# Substitutions in a minibinder against a Polaribacter phosphopantetheinyl transferase

The target is a 4'-phosphopantetheinyl transferase superfamily protein from Polaribacter.

Target sequence, possibly a single domain: MIGNDIVDLKLAKKQSNWQRKGFLNKQFSASEIKAIRNSEKPFELVWLFWSMKEAAYKSYLKSNTKRFFAPKKFNCCITSKNEGLVNFLDVEFRINYNITKDYIHSWVAQKGSKNLIQKSFFIADERQQSTITNQSLLANFTDDISINKNEIGIPYLTKLNKKLPISISTAHHGNYGAYAILHL

Starting binder: RDLPDDEDPDDELFLRFEAFLDARPRGRRPASDEELEELFDEFLRIFRRQHPGALDDDFDAFLFLRWHRSQ

Co-folded model of the target and the binder:
């Protein structure tokens, strides 16, 4: 099941102070904190880890009936260029990510790239984030396909009121939107 | 075992906020980020009255709400 997240780095810097006393200990594990403090770009790594946690959480929710808050328990590490892992309980998520000077996009990795479509894009009007993100995702499909949400707000696709065997995830932050599509 | 370890006070707050949202007369999810923020402000005002001092200095409302909005 897919999950993704996007972080507008300029906006994230305004919205949160990662150097505030208690911030790291509340949201991150000891190993994550060590990695952040040893990084040449600790601000970037804080938000990379956060986006990885949210991507994994979204993937996890697709087989769970309740939302919950446990970012510290989604434990992140970087394994190679543009790749990392998130461990939550006895589940391991492989994560791919892309970092630019303006944003971070993280998504749950899939074996073989043919079944996975992921995209990030600029959104000029922040009031249109959700609309533009959904329209951008739907542009991959015919006009008779719609996005719906279940009781806890998880998106899925339908065609003629029938749920499709396709996993989707959407995200937006500030001036950026993203999606991931996995054909099952 | 559909929930993580219950040691995190913010998870308890998150579950209480979910219950607050479910108990609304209309029972619907917020339609926008602005509506979610307004409902959270109302929830926190009630929570602080009922549980004085329960929120500690390192609570981060931005990350809490961002996590809540995850889809």
């Amino acid at each position: 099941m897919i999950g993704n997240d996007i972080v507008d780095l300029k906006l994230a810097k305004k919205q949160s102070n990662w150097q505030r006393k208690g911030f790291l200990n509340k949201q991150f594990s000891a190993s994550e904190i060590k990695a952040i403090r040893n990084s040449e770009k600790p601000f970037e790594l804080v938000w990379l880890f956060w986006s990885m946690k949210e991507a994994a959480y979204k993937s996890y929710l697709k087989s769970n009936t309740k939302r919950f808050f446990a970012p510290k328990k989604f434990n992140c590490c970087i394994t190679s260029k543009n790749e990392g892992l998130v461990n939550f309980l006895d589940v391991e998520f492989r994560i791919n990510y892309n970092i630019t000077k303006d944003y971070i996009h993280s998504w749950v990795a899939q074996k073989g790239s043919k079944n996975l479509i992921q995209k990030s894009f600029f959104i000029a009007d922040e009031r249109q984030q959700s609309t533009i993100t959904n329209q951008s995702l739907l542009a991959n499909f015919t006009d008779d396909i719609s996005i719906n949400k279940n009781e806890i707000g998880i998106p899925y696709l339908t065609k003629l009121n029938k749920k499709l065997p396709i996993s989707i995830s959407t995200a937006h932050h500030g001036n950026y939107g993203a999606y991931a599509i996995l054909h099952l | 075992r559909d929930l993580p370890d219950d040691e995190d006070p913010d998870d308890e707050l998150f579950l209480r906020f979910e219950a607050f949202l479910d108990a609304r007369p209309r029972g619907r999810r917020p339609a926008s980020d602005e509506e979610l923020e307004e409902l959270f402000d109302e929830f926190l005002r009630i929570f602080r009255r009922q549980h004085p001092g329960a929120l500690d200095d390192d609570f981060d409302a931005f990350l809490f709400l961002r996590w809540h909005r995850s889809q």

All structures and binding outcomes here are computational predictions, and none has been measured.

## D58A and F59W

This variant is predicted to bind worse than the starting design, which is kept. Binder D58, in helix 3, forms a salt bridge with target K26 that alanine cannot make, and binder D56 loses its bridge to that lysine too. The larger ring at 59 only grazes target R20, so it probably offers little in exchange.

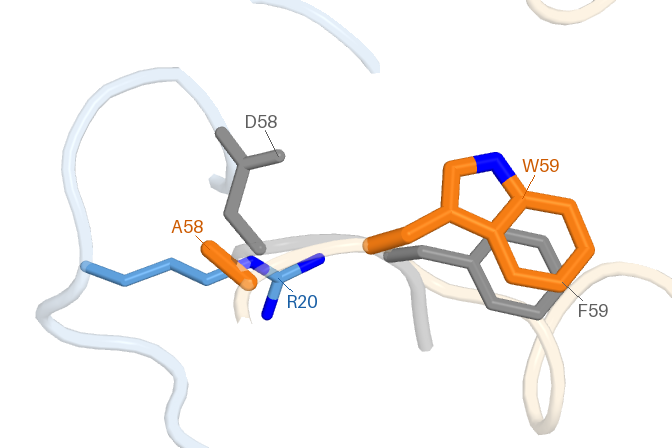
F59W and D58A near target R20, with the old binder laid onto the new pose, old side chains gray, new ones orange and target residues blue. Only one of the repeated predictions is pictured each time, with dashes for its possible hydrogen bonds; the text goes by what most predictions agree on, which may be fewer bonds.

## D6P, W67H and Q71V

With D6P, W67H and Q71V, predicted affinity is lower than the starting design's. Binder W67, in helix 3, fills a largely aromatic pocket that includes target W50, Y57, F69, P71 and F74. Histidine hydrogen-bonds to target E54 but reaches much less of the pocket, a likely cost. The terminal valine trades a hydrogen bond to target K149 for packing against K58, L61 and P155, while binder position 6 makes no lasting contact.

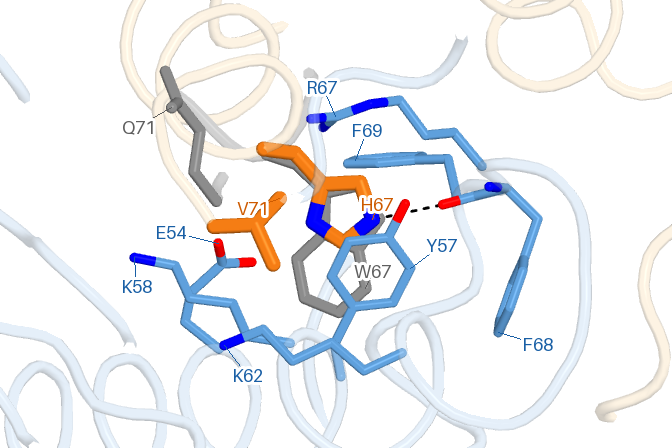
W67H and Q71V with target E54, Y57, K58, K62 and F69.

## E18Q, R29K and H68Q

This variant scores far below the starting design and cannot be placed reliably on the target. All three original binder residues lie near target R67: E18 brushes it, R29 brings a like charge close, and H68 hydrogen-bonds to it through the binder backbone. Without a dependable pose, contacts cannot explain the drop.

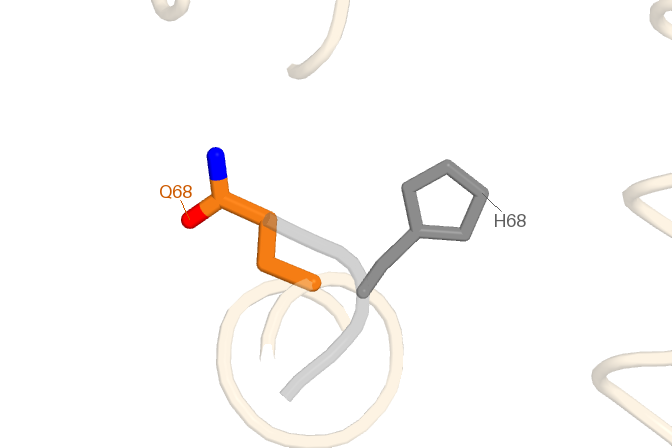
H68Q with the variant laid onto the earlier pose, and no target residue near enough to draw.

## L3F, R26L and H68Y

Predicted affinity increases with L3F, R26L and H68Y, and all three are carried forward in the best design so far. In the binder's N-terminal loop, F3 rests against target F68 as leucine did. Binder Y68 keeps the backbone hydrogen bond to target R67, and loop position 26 has no steady partner. An aromatic ring may suit target F68 better, but the contacts are essentially unchanged and do not reveal which substitution helps.

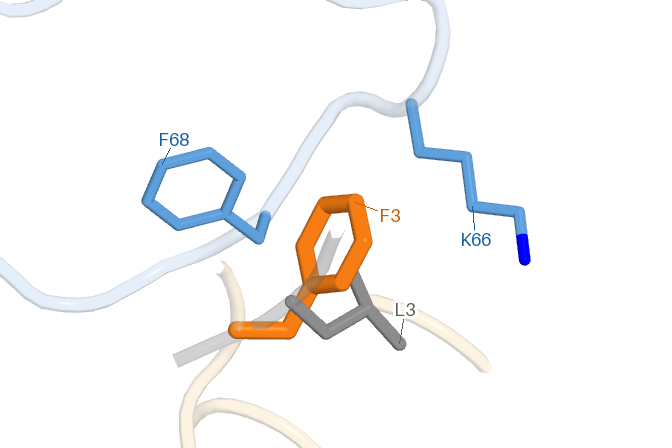
L3F beside target K66 and F68.

## G27R, W67H and Q71V

Together, G27R, W67H and Q71V are predicted to bind worse than the best design so far. Histidine still reaches target W50 but gives up K53, P71 and F74, and binder R66 loses its salt bridge to target E54. The valine's packing on target L61 and I154 apparently does not compensate. Binder R27 finds no lasting partner.

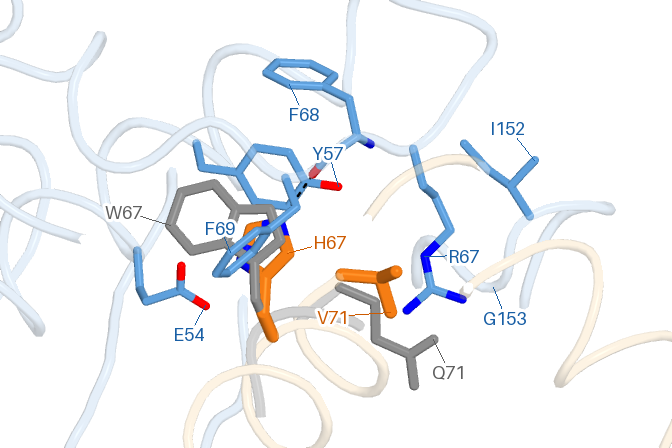
W67H and Q71V with target E54, Y57, R67, F69 and G153.

## P4N, D60E and W67H

Predicted affinity decreases sharply with P4N, D60E and W67H. Replacing the binder's loop proline removes packing against target F68, A70 and K73, and histidine again covers less of the aromatic pocket. The longer acid at 60, in helix 3, reaches target K26 as well as R20, but the pose shifts. An extra salt bridge evidently does not guarantee a better fit.

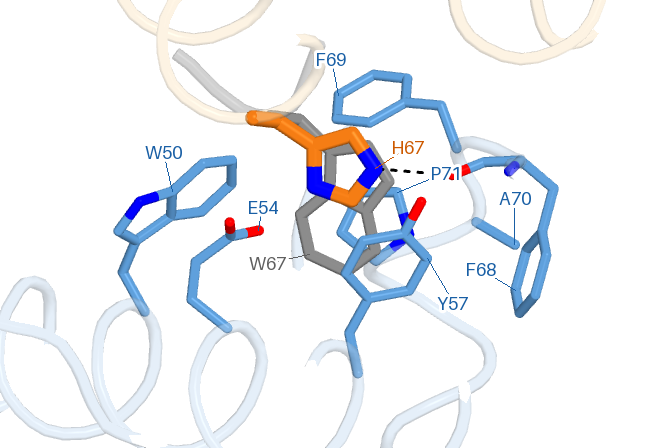
W67H among target W50, E54, Y57, F69 and P71.

## D60E, F64V and W67H

This combination also scores far below the best design so far. Binder V64 touches target F69 as phenylalanine did, whereas H67 loses target W50, K53, P71 and F74. The pose shifts, and binder E60 gains a bridge to target K26 while binder D10 loses its own. The substitutions shared with the previous variant, D60E and W67H, are the likeliest causes.

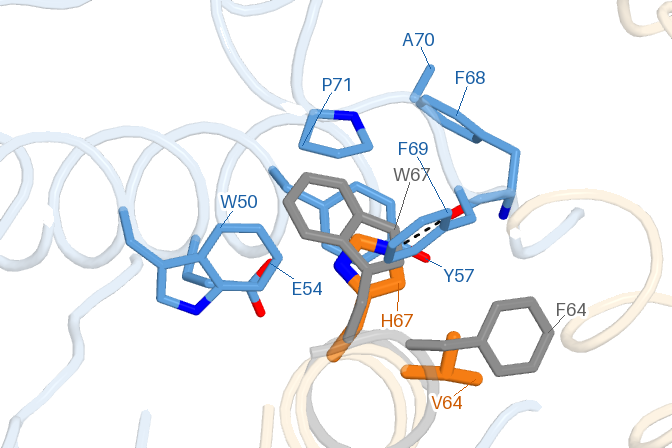
W67H and F64V with target W50, E54, Y57 and F69.

## D10N, E34R and W67H

The variant with D10N, E34R and W67H is predicted to bind worse. Neutralizing binder D10, in helix 1, preserves packing on target F69 but removes a salt bridge to K26. Histidine again misses target P71 and F74, and the bridge from binder R66 to target E54 disappears. Position 34, in helix 2, makes no steady contact with either charge.

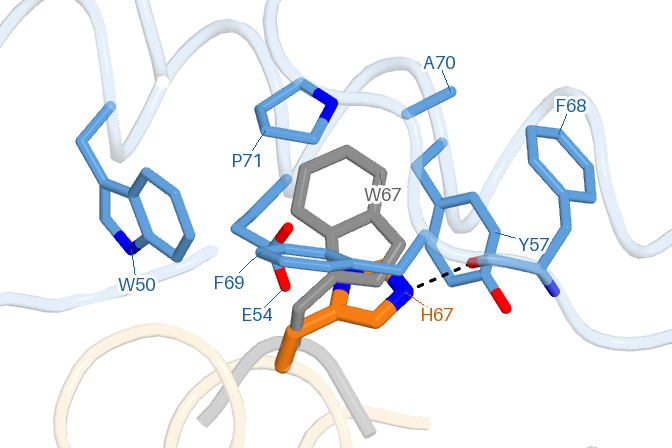
W67H with target W50, E54, Y57, F68 and F69.

## D2W, D10H and D57R

Predicted affinity is lower with D2W, D10H and D57R. Binder H10 loses the salt bridge to target K26. In the loop before helix 3, R57 gives up a backbone hydrogen bond to target R20 and puts a positive charge near target K21. Binder W2 only skims target K66. This basic stretch of the target seems to prefer acidic partners.

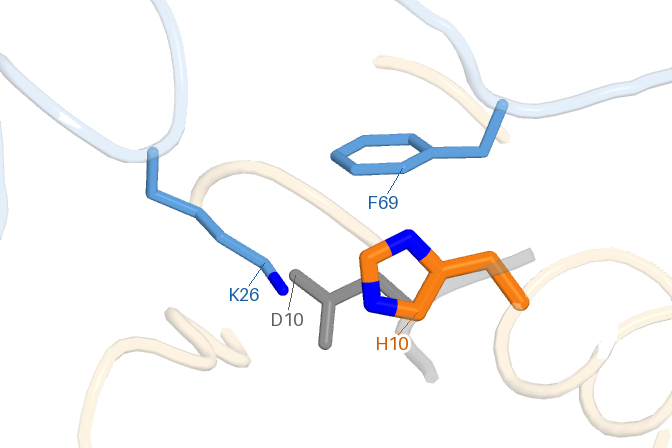
D10H near target K26 and F69.

## F14K, F59L and F64Y

F14K, F59L and F64Y give a variant predicted to bind far worse, with no trustworthy pose. In the best design so far, binder F14 lies against target R67, F68 and F69, binder F64 also meets F69, and binder F59 hardly touches the target. A lysine at 14 would replace aromatic packing with a positive charge beside an arginine, a plausible but unisolated cause.

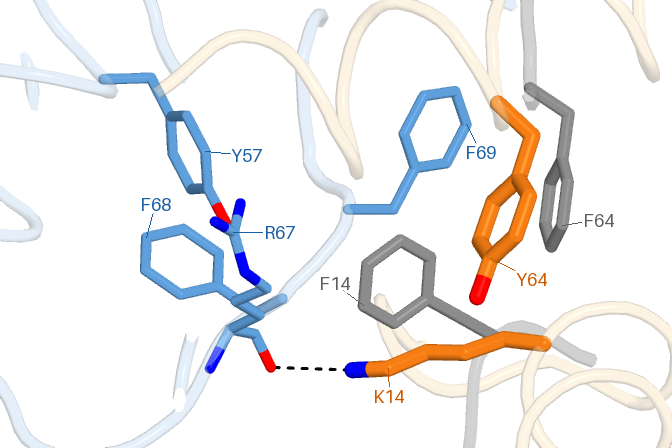
F14K and F64Y with target Y57, R67, F68 and F69.

## D10N, R66A and Q71M

With D10N, R66A and Q71M, predicted affinity is far lower and the binder's placement is uncertain. Binder R66, in helix 3, normally bridges target D5 and E54 and hydrogen-bonds to H173 and the I6 backbone. Alanine's methyl group can do none of this. That loss probably matters, although D10N also removes a charge partner for target K26, and Q71M alters the residue beside target G153.

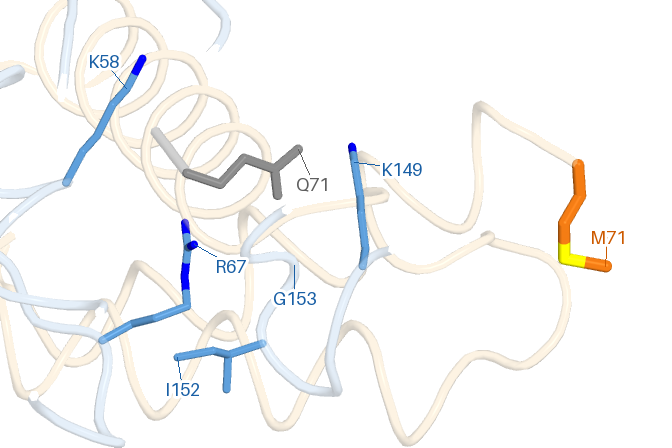
Q71M with the variant laid onto the earlier pose, near target K58, R67, K149, I152 and G153.

## P4N, L15D and F64V

This variant scores above the best design so far and replaces it, so P4N, L15D and F64V all stay. Local contacts do not explain the gain: binder N4 loses the proline's packing, D15 has no steady partner, and V64 still meets target F69.

The benefit may come from a shift in pose. Binder D10, D33 and E34 gain hydrogen bonds to target Q27, H172 and S130, respectively, and binder F59 now nestles against target Q15 through W18, F23 and W47. P4N and F64V each appeared earlier in a much poorer variant, so a combination's result is no verdict on each member.

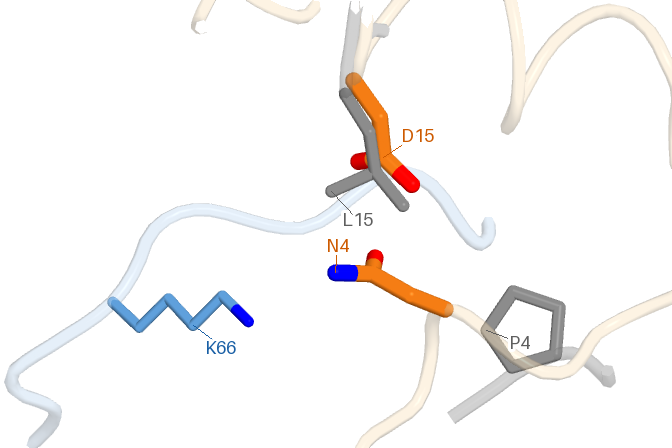
P4N and L15D with target K66, the old binder laid onto the new pose.

## D56S, F59Y and F62Y

Predicted affinity decreases steeply with D56S, F59Y and F62Y. Serine removes a salt bridge from the binder loop to target K26. In helix 3, Y59 leaves the patch that phenylalanine occupied, and Y62 keeps target Q15 but loses W47. The added hydroxyls may fit this surface poorly, though their effect cannot be separated from the lost charge.

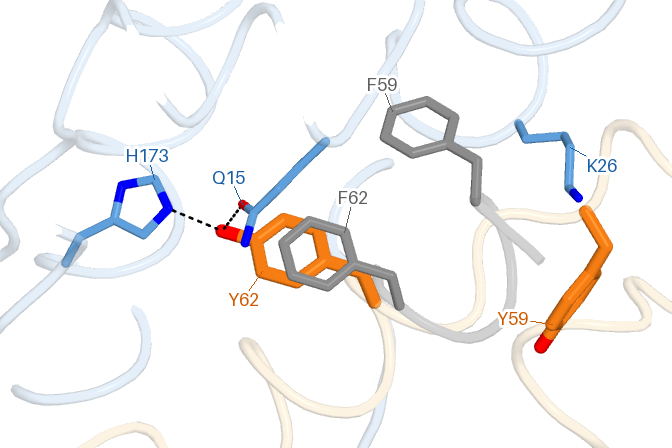
F59Y and F62Y with target Q15, K26 and H173, the old binder laid onto the new pose.

## D60E, W67H and Q71V

The variant carrying D60E, W67H and Q71V is predicted to bind far worse. Binder E60 keeps the bridges to target R20 and K26, but H67 loses much of the pocket. V71 gives up hydrogen bonds to target K62, K149, S169 and T170 and touches only G153. Each pairing of D60E with W67H has produced a large drop, suggesting that the longer acid adds a cost the contacts do not show.

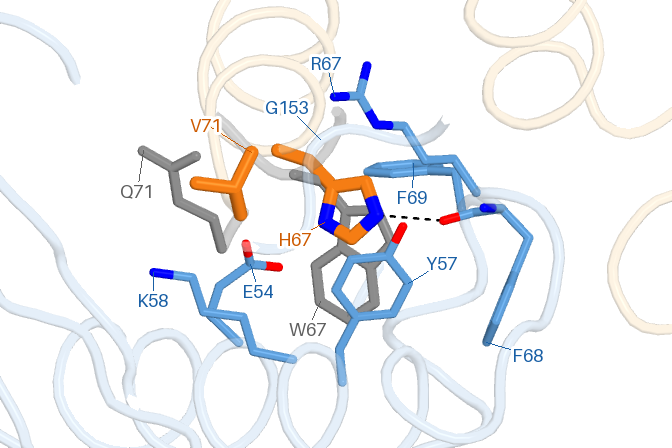
W67H and Q71V with target E54, Y57, K58, F69 and G153.

## D11A and Q71V

Predicted affinity is higher with D11A and Q71V, and both join the best design so far. With binder W67 in place, V71 exchanges glutamine's hydrogen bonds for packing against target L61, G153 and I154, a nonpolar patch that suits valine. Position 11, in helix 1, only brushes target F69 before and after. Binder F3, N4 and D33 also gain hydrogen bonds to target K73, F69 and S130, respectively. Either substitution could be responsible.

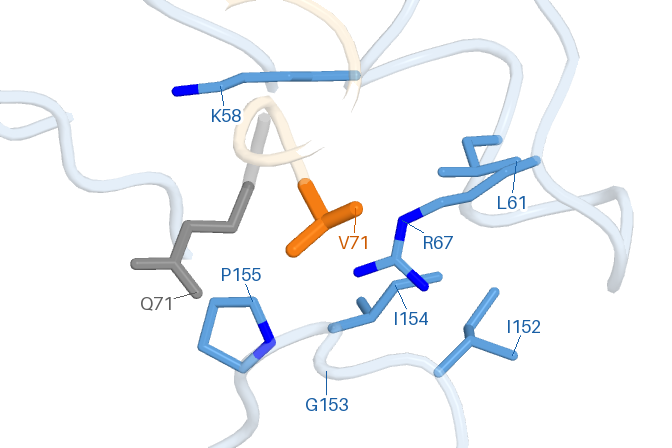
Q71V among target L61, G153, I154 and P155.

## F59L and W67H

F59L with W67H scores below the best design so far. Leucine leaves the patch around target W18, F23 and W47, while histidine loses target W50, K53, P71 and F74. Binder D56 also loses its bridge to target K26. Shrinking both aromatic residues probably leaves helix 3 less well seated.

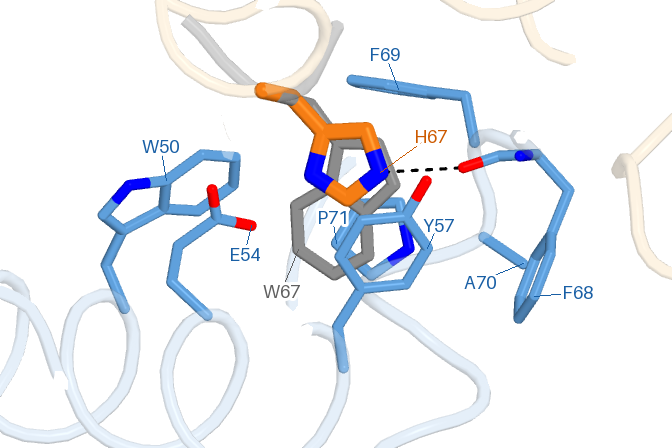
W67H beside target W50, E54, Y57, F69 and P71.

## R28V, F59L and W67H

The variant combining R28V, F59L and W67H is likewise predicted to bind worse than the best design so far. Binder loop position 28 has no steady target contact as arginine or valine. The same packing disappears at 59 and 67, which is again the likely explanation.

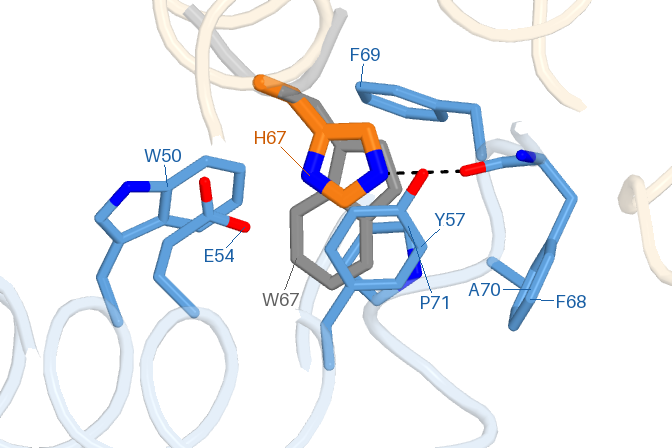
W67H with target W50, Y57, F68, F69 and A70.

## The final design and what the target wants

The overall best design is the one produced by D11A and Q71V. It carries L3F, P4N, D11A, L15D, R26L, F64V, H68Y and Q71V, has a confidently modelled interface, and is predicted to bind far better than the start.

Final binder: RDFNDDEDPDAELFDRFEAFLDARPLGRRPASDEELEELFDEFLRIFRRQHPGALDDDFDAFLVLRWYRSV

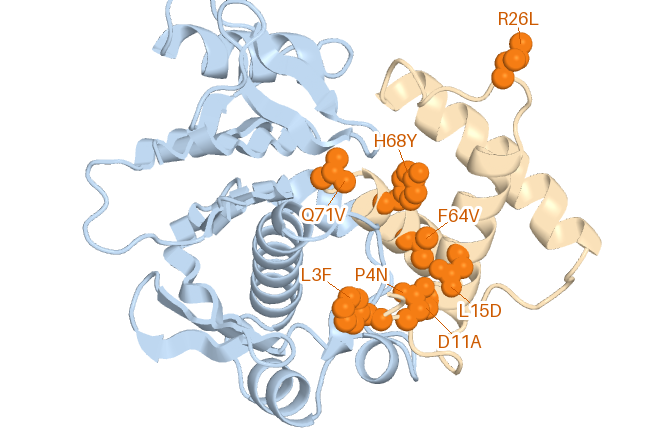
The final complex, with the target pale blue, the binder pale orange and side chains that differ from the start as orange spheres.

The predictions favor an interface built on binder helix 3. Tryptophan at 67 fills the pocket around target W50, Y57 and F74, and arginine at 66 pairs with target D5 and E54. Binder F59, F62 and L63 cover the nonpolar surface around target W47. Outside that helix, binder F3 and F14 pack around target F68, and valine at 71 suits target L61 and I154. Aspartates at binder positions 10, 56, 57 and 60 complement target R20 and K26. Position 64 tolerates a smaller hydrophobic residue.

The predictions disfavor histidine at 67, especially alongside glutamate at 60. They also argue against removing binder R66, putting a positive charge at 14, replacing the phenylalanines at 59 and 62, or stripping acids from beside the target's basic patch. Because every variant changes several residues, these preferences remain inferences, with tryptophan over histidine at 67 the best supported.